A binder for this site on Triplophysa interleukin-4 has to cover a mostly helical surface where leucines, valines and tyrosines lie among charged side chains. Burying the nonpolar groups is favorable, but shielding a charge from water without giving it a partner is costly.

Target sequence: MRTFLLLVLACVVVTESRVDDVKTLLLQESIESVNIILKSNSKEIFEQFVKDVFKIHACSEESLCRAAEALKHAYRNTELYMLRRRLYSYAVYTGLQNCTVPNADESSMDKLLNDLKHCCQKLLRQKKHR

Starting binder, a 70-residue miniprotein: MSEEEMLALAAKQLANTPTKAGVKAEEYIAMLATAQGDDEDAVKEIKKELKKMAKEFLREEKKKMKKKAQ

Backbone model:
């Protein structure tokens, strides 16, 4: 039954006064998600190779969803799915997004997750100095 | 009104509050918005957590009304 989804999403109003709080929470929880995934040492996750998106494009508010796209075919894992949803949501709040994964060489899942964590930390520092 | 309808309204009401719980509910609603078109198993955890927040919100609202009546 999709009644809950239809009712929750109907008449969604995003308040500007709330945007910075939600973006901060999304970055913090994304970092936490990366830490949980890295600690899991799941062979199904870490034997995968993914596009090295941060090698081609610098970390930016608009670029986090490229990491989400690079992760979309990863092994089915609840925490990776939640991380992807958080990154897509962050990109929506920036107003401008290009989620297209570049035609980059592949690297380890470990590298992408660590680069993503670093990017989220950088963005949090930048929000704090505004 | 069904339980699902009540929980959906409660989740939206919670998301409009100026609290940390409100910010978190808004986050999960935004995550659901980006997940339209995904299968139900994929979104199950987001829905579960948002419904849990809505149930907790309703319990707190009932406590407030009971205290006022005393």
């Amino acid at each position: 039954m999709r009644t809950f989804l239809l009712l929750v999403l109907a008449c969604v109003v995003v308040t500007e006064s709330r945007v910075d709080d939600v973006k901060t929470l999304l970055l913090q929880e994304s970092i936490e998600s990366v830490n949980i995934i890295l600690k899991s040492n799941s062979k199904e996750i870490f034997e995968q190779f993914v596009k090295d998106v941060f090698k081609i494009h610098a970390c930016s508010e608009e670029s986090l969803c490229r990491a989400a796209e690079a992760l979309k075919h990863a092994y089915r894992n609840t925490e990776l799915y939640m991380l992807r949803r958080r990154l897509y949501s962050y990109a929506v709040y920036t107003g401008l997004q290009n989620c297209t994964v570049p035609n980059a060489d592949e690297s380890s899942m470990d590298k992408l997750l660590n680069d993503l964590k670093h990017c989220c930390q950088k963005l949090l520092r930048q929000k704090k100095h505004r | 009104m069904s339980e699902e309808e009540m929980l959906a309204l409660a989740a939206k009401q919670l998301a409009n509050t100026p609290t940390k719980a409100g910010v978190k509910a808004e986050e999960y609603i935004a995550m659901l918005a980006t997940a339209q078109g995904d299968d139900e198993d994929a979104v199950k955890e987001i829905k579960k957590e948002l419904k849990k927040m809505a149930k907790e919100f309703l319990r707190e609202e009932k406590k407030k009304m009971k205290k006022k009546a005393q």

All structures here are computed, and every gain or loss in binding is a prediction that no measurement has confirmed. Each round edits the parent, meaning the best design so far.

Round 1 changes alanine 42 to lysine. The predicted effect on binding, judged against the parent, is a large reduction. Ala42, in the binder's third helix, rests against target Tyr81, and the variant cannot be placed reliably on the target. A long, positive side chain may fit poorly so near target Arg85.

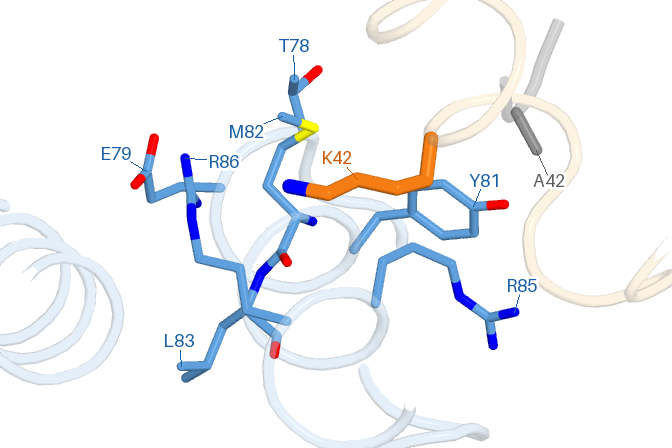
Alanine 42 to lysine, overlaid on the parent's pose near target Tyr81, Met82 and Arg85, with the old side chain gray, the new one orange and target residues blue. The close-ups each come from a single predicted structure, whose polar contacts are dashed; the text follows the consensus of the predictions, so the two can differ.

In round 2, lysine 12 to alanine gives a variant predicted to bind as well as the parent. This first-helix lysine touches target Val8 and hydrogen-bonds to the target's Leu7 backbone. Alanine loses that bond but meets target Val8 and Cys11, while binder Asn16 gains contacts with target Cys11 and Val12. The exchange appears even, and the parent stays.

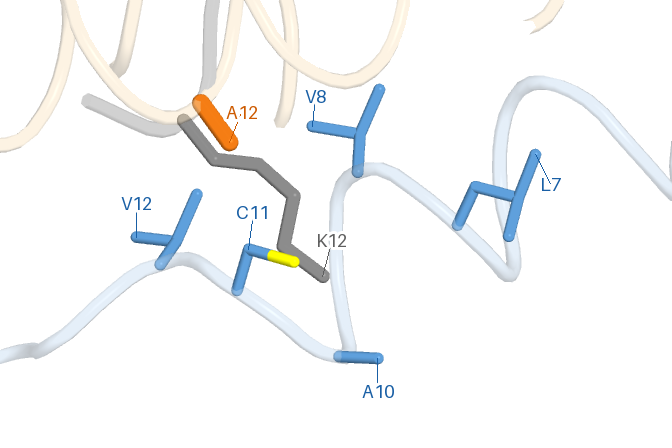
Lysine 12 to alanine beside target Leu7, Val8 and Cys11.

Round 3, lysine 47 to tyrosine, is expected to make the binder much looser than the parent. Lys47, in the third helix, lies against target Leu5. With tyrosine, no dependable binding arrangement emerges, perhaps because a rigid ring cannot adapt as a flexible chain does.

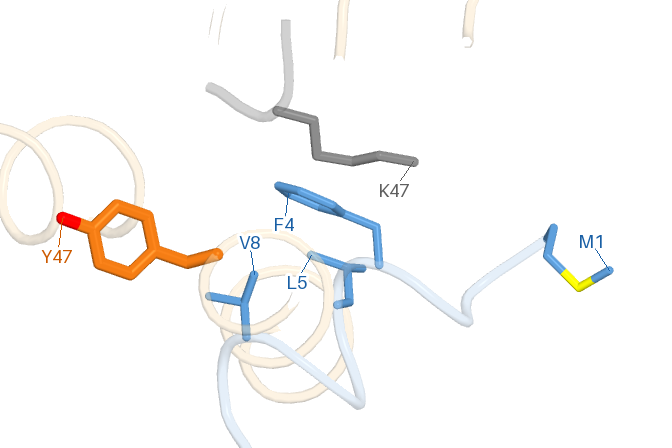
Lysine 47 to tyrosine, overlaid on the parent's pose near target Phe4 and Leu5.

Carrying isoleucine 29 to phenylalanine in round 4, the binder is predicted to be no different from the parent. Ile29, in the second helix, touches target Val8, whereas the ring finds no lasting partner. Binder Glu5 and Lys12 also lose contacts, so these interactions seem individually dispensable.

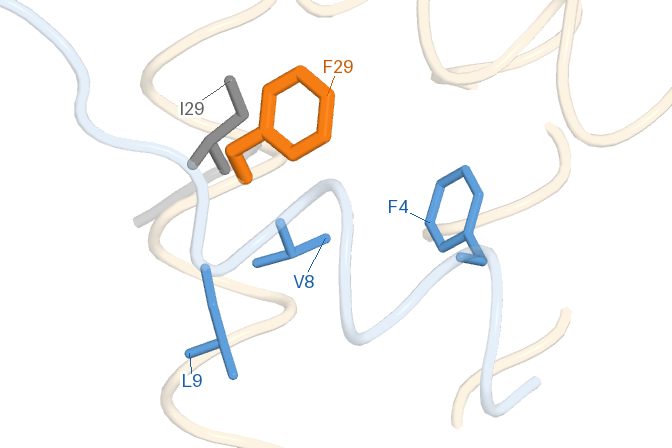
Isoleucine 29 to phenylalanine near target Phe4, Val8 and Leu9.

Round 5 changes glutamate 27 to methionine, and the computed effect on binding is an improvement. This second-helix glutamate forms a salt bridge with target Arg86, but it also presses against target Leu25 and Leu26 and sits near the like-charged target Glu29. Methionine keeps both leucine contacts and packs against Glu29. Removing the repulsion and covering the leucines with an uncharged chain plausibly outweighs the lost bridge, along with contacts lost by binder Tyr28 and Asp38. This variant becomes the parent.

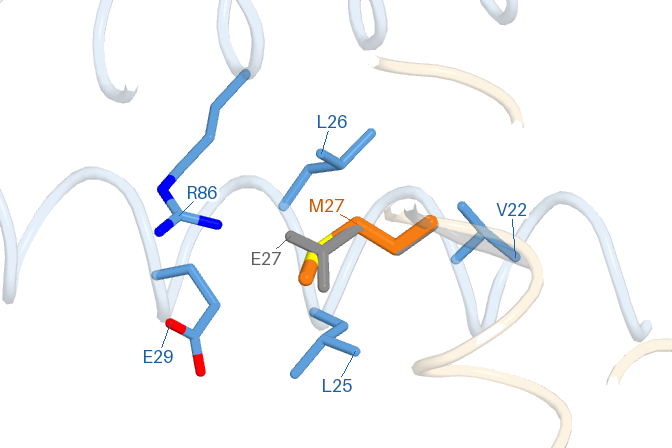
Glutamate 27 to methionine among target Leu25, Leu26, Glu29 and Arg86.

In round 6, glycine 22 to tyrosine yields a far weaker predicted binder than the parent. The backbone of Gly22, in the second helix, hydrogen-bonds to target Arg18. Tyrosine packs against that arginine instead, the binder shifts, and the backbone bonds from binder Ala15 and Thr17 to Arg18 disappear. The side chain seems to obstruct a close backbone approach.

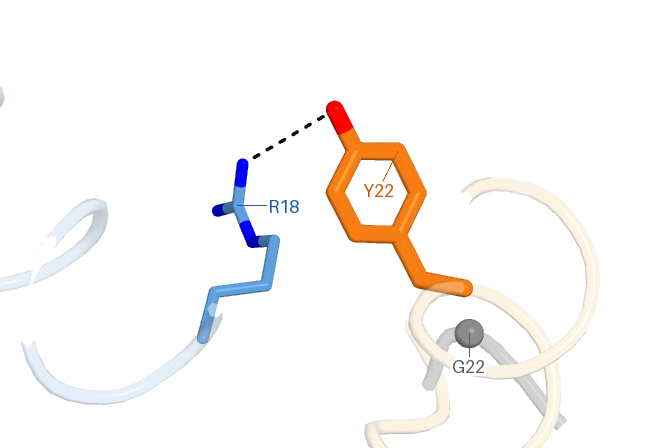
Glycine 22 to tyrosine at target Arg18, with the old binder overlaid on the new pose.

Round 7, tyrosine 28 to tryptophan, is expected to leave the binder neither tighter nor looser. Tyr28, in the second helix, only grazes target Met82 and Arg86. Tryptophan settles onto Met82, but binder Met31 loses its own contact there, which suggests packing is redistributed rather than added.

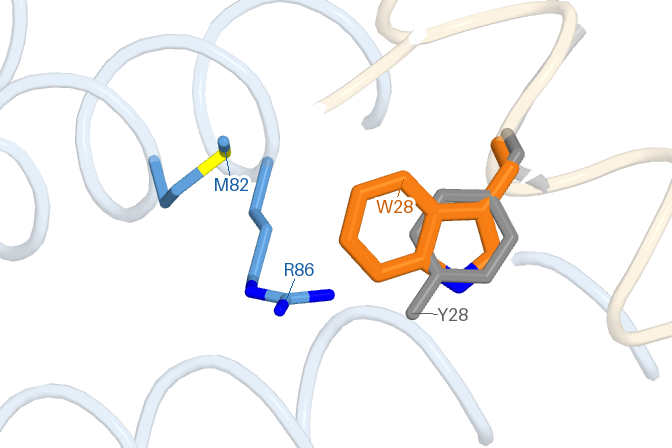
Tyrosine 28 to tryptophan beside target Met82 and Arg86.

With glutamine 36 to alanine in round 8, the binder is modelled as weaker than the parent. Gln36, in the loop after the second helix, reaches target Leu9, while alanine makes no persistent contact. Even a polar side chain can cover a leucine with its carbon stem, and alanine is probably too short.

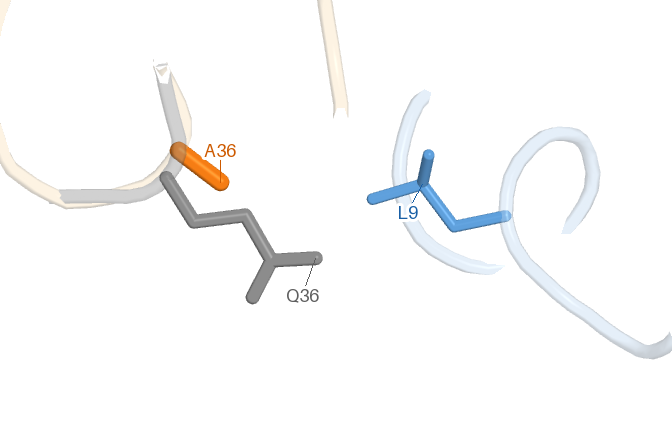
Glutamine 36 to alanine near target Leu9.

Round 9 combines threonine 17 to valine, methionine 27 to arginine and lysine 47 to valine. Their predicted effect on binding is a large reduction. Val17, in the binder's first loop, keeps the backbone bond to target Arg18, and Val47 touches target Met1 as well as Phe4. Arg27 retains the leucine contacts and forms a salt bridge with target Glu29, but binder Val23 loses target Asp21, Val22 and Leu25. No single edit can be blamed, though the new bridge evidently does not rescue the set.

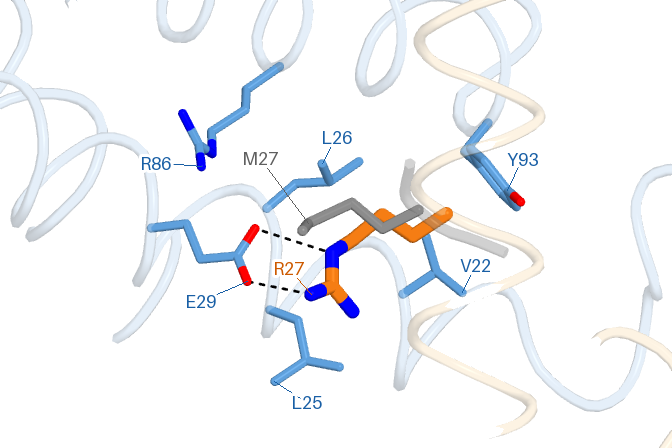
Methionine 27 to arginine among target Val22, Leu25, Leu26 and Glu29.

In round 10, glutamate 5 to lysine gives an equally effective binder by prediction. Both side chains rest on target Leu7 from the first helix, so this contact likely depends on their carbon stems and little on charge.

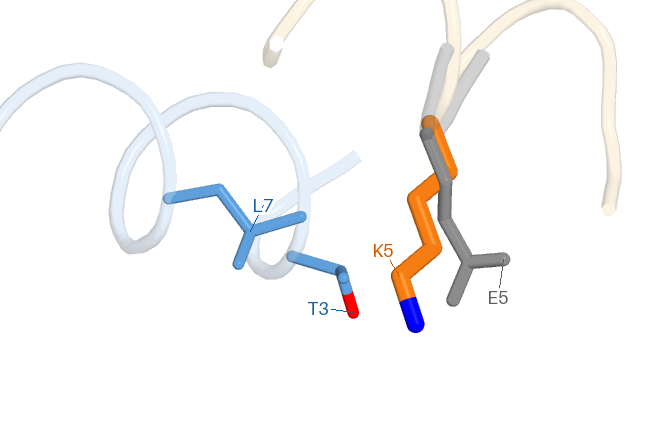
Glutamate 5 to lysine near target Thr3 and Leu7.

Round 11, glycine 22 to alanine, is expected to loosen binding greatly relative to the parent. The backbone bond to target Arg18 gives way to a glancing contact. Since a methyl group and a tyrosine ring both fare badly, the position seems to need glycine's lack of a side chain, or its backbone freedom.

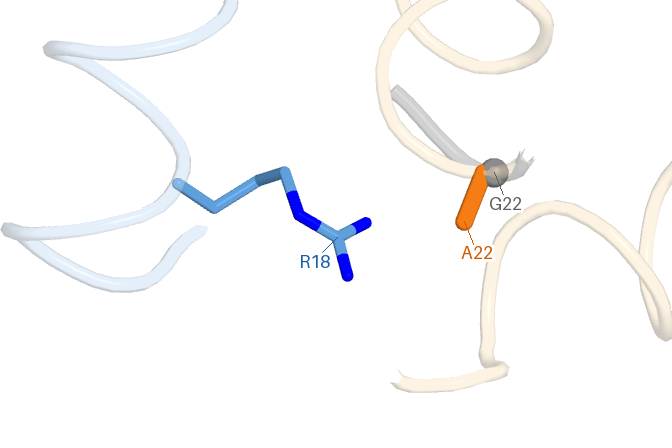
Glycine 22 to alanine beside target Arg18.

Carrying lysine 12 to alanine, alanine 30 to glutamine and alanine 33 to lysine in round 12, the binder is predicted to be stronger than the parent. Ala12 again meets target Val8 and Cys11, and binder Asn16 again engages target Cys11 and Val12. In the second helix, Gln30 adds target Ser89 to the existing Tyr93 contact, and Lys33 lies across target Leu5 and Leu9, where alanine only brushed Leu9. Binder Glu26 loses its hydrogen bond to Tyr93, and binder Asp38 leaves target Tyr81. Ala12 alone was neutral in an earlier parent, hinting that the longer side chains matter, but neither is tested separately. All three edits pass into the new parent.

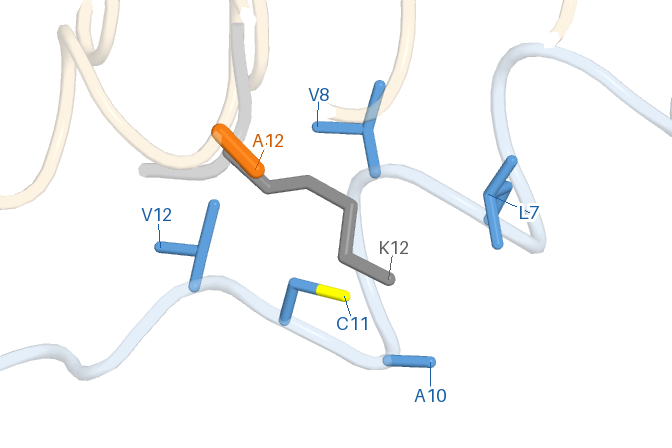
Lysine 12 to alanine near target Val8, Cys11 and Val12.

Round 13 brings alanine 12 to leucine, tyrosine 28 to phenylalanine and aspartate 39 to tyrosine. The computed effect on binding is a reduction. Leu12 keeps target Val8 but loses Cys11, and binder Asn16 loses its contacts with target Cys11 and Val12. Phe28 only skims target Met82. In the binder's second loop, Tyr39 gives up aspartate's salt bridge with target Arg76. Any of these could contribute.

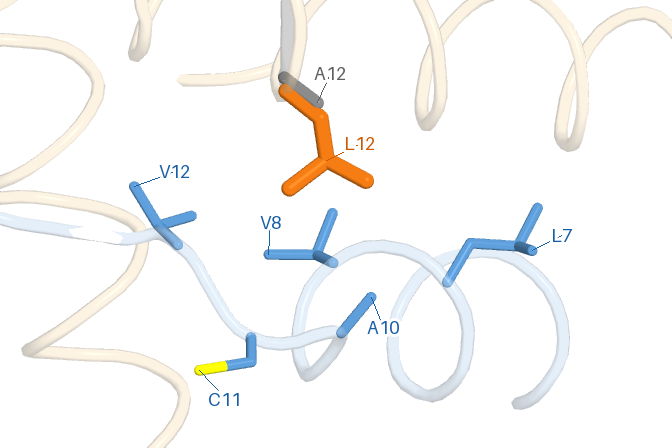
Alanine 12 to leucine near target Val8, Cys11 and Val12.

In round 14, threonine 19 to glutamate is predicted to bind as effectively as the parent. This loop threonine is only at the edge of target Arg18, and glutamate finds no stable partner. An acid near an arginine does not guarantee a salt bridge.

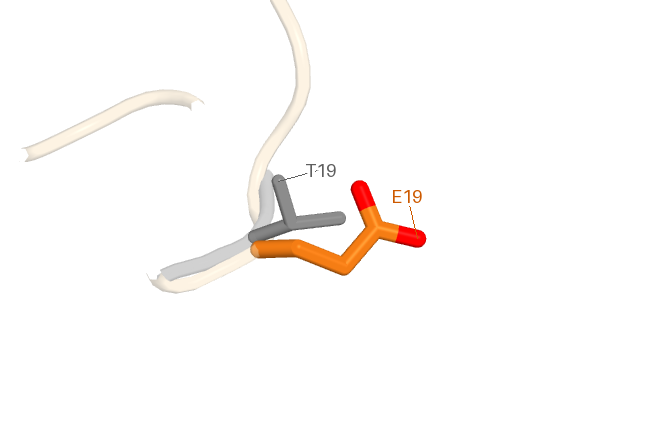
Threonine 19 to glutamate, with no target residue close enough to be drawn.

Round 15, alanine 8 to tyrosine, is expected to make the binder looser than the parent. Ala8, in the first helix, nestles against target Phe4 and Leu7. Tyrosine meets target Leu5 instead, and binder Glu4, Glu5 and Leu9 lose their original contacts with Phe4 or Leu7. Despite new contacts elsewhere, the ring appears too large for this close fit.

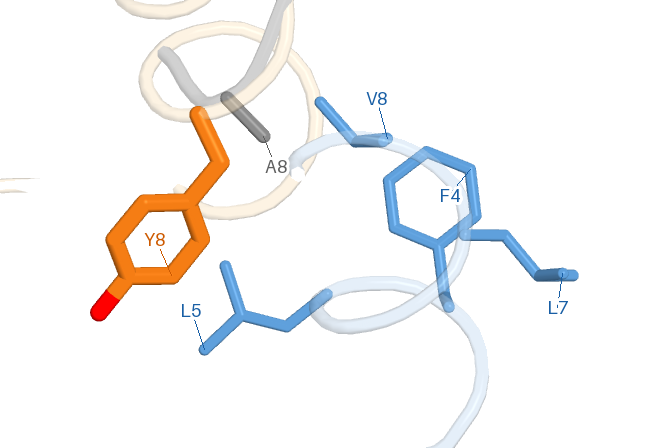
Alanine 8 to tyrosine among target Phe4, Leu5 and Leu7.

With valine 23 to alanine in round 16, the modelled binding is no different from the parent's. Val23, in the second helix, touches target Arg18, Asp21, Val22 and Leu25, and alanine keeps only Arg18. Binder Met27 picks up Val22, but binder Glu26 loses its salt bridge with Arg18. The contacts do not explain why so little changes.

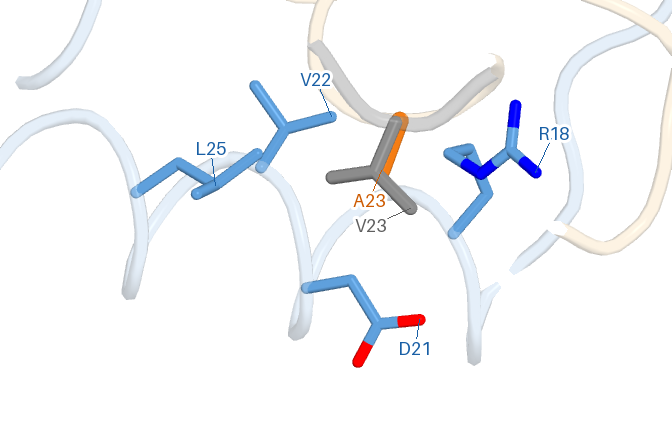
Valine 23 to alanine beside target Arg18, Asp21, Val22 and Leu25.

Round 17 changes leucine 50 to phenylalanine, and the predicted effect on binding is a reduction. From the third helix, the ring keeps leucine's contact with target Phe4 and adds target Val8. However, binder Leu9, Glu26 and Ala35 lose packing against target Leu7, Arg18 and Arg85, respectively. The extra bulk may disturb the wider fit.

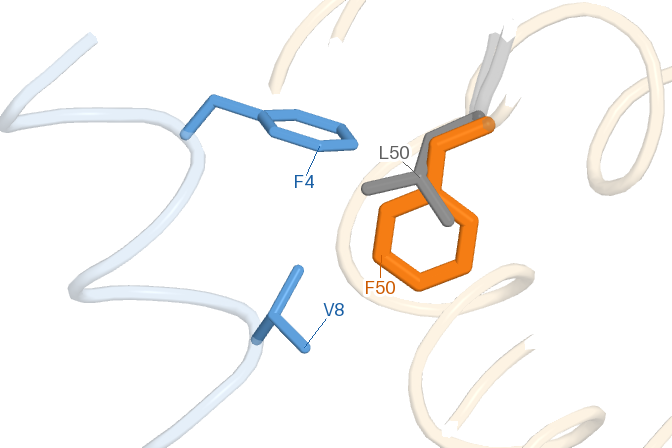
Leucine 50 to phenylalanine near target Phe4 and Val8.

In round 18, alanine 15 to tryptophan, methionine 31 to arginine and aspartate 41 to isoleucine give a far weaker predicted binder than the parent. The variant has no trustworthy placement. In the parent, Ala15 makes a backbone bond to target Arg18, Met31 sits among target Leu26, Met82, Arg85 and Arg86, and Asp41 pairs with target Arg76. Added bulk, a positive charge among arginines and a lost salt bridge are all plausible causes that cannot be separated here.

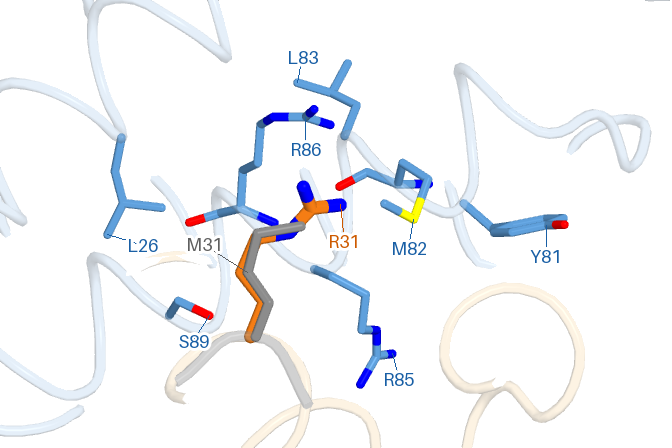
Methionine 31 to arginine, overlaid on the parent's pose among target Leu26, Met82, Arg85 and Arg86.

Round 19, tyrosine 28 to valine, is expected to make the binder looser than the parent. Valine loses tyrosine's light touch on target Met82 and Arg86, while binder Ala35, Gln36 and Asp41 lose contacts with target Arg85, Arg2 and Arg76, respectively. Since tryptophan was tolerated, a large ring may support the surrounding interface, or valine may simply suit the helix less well.

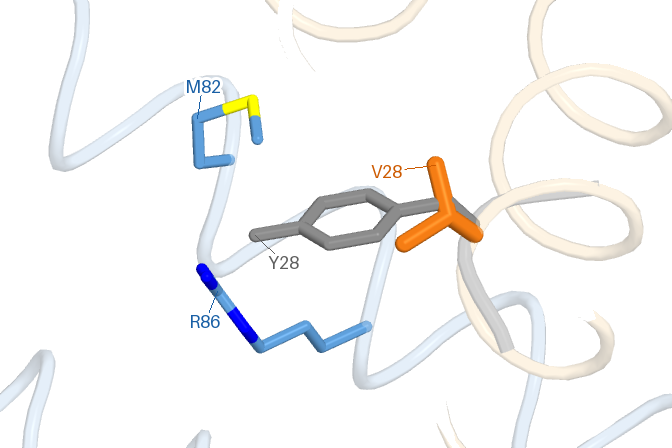
Tyrosine 28 to valine near target Met82 and Arg86.

The best design overall comes from round 12 and is predicted to bind far better than the start, with a confidently modelled interface. It carries glutamate 27 to methionine, lysine 12 to alanine, alanine 30 to glutamine and alanine 33 to lysine.

Final binder: MSEEEMLALAAAQLANTPTKAGVKAEMYIQMLKTAQGDDEDAVKEIKKELKKMAKEFLREEKKKMKKKAQ

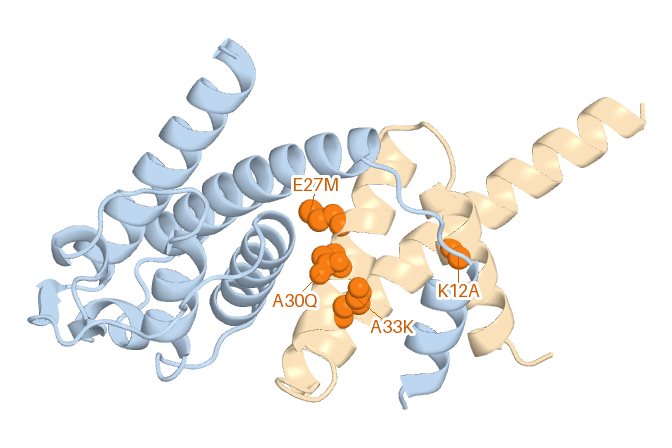
The final complex, with the target pale blue, the binder pale orange and the side chains that differ from the start as orange spheres.

For this target, the predictions favor a second helix that lays long, uncharged side chains on the surface. Binder Met27 covers target Leu25 and Leu26 without repelling Glu29, and binder Met31 lies between target Met82 and the neighboring arginines. Binder Gln30 and Lys33, supported only as part of a set, extend that coverage to target Ser89, Leu5 and Leu9. Binder position 36 appears to need reach, and position 28 a large aromatic ring.

Close approaches favor small binder residues: glycine at 22, where the backbone meets target Arg18, and alanine at 8 and 42. Binder Asp38, Asp39 and Asp41 complement target Arg85 and Arg76, though none is tested alone. Binder positions 5, 19, 23 and 29 tolerate the substitutions tried. The predictions argue against any side chain at 22, aromatic rings at 8, 47 or 50, lysine at 42 and an acid at 27, even one that forms a salt bridge.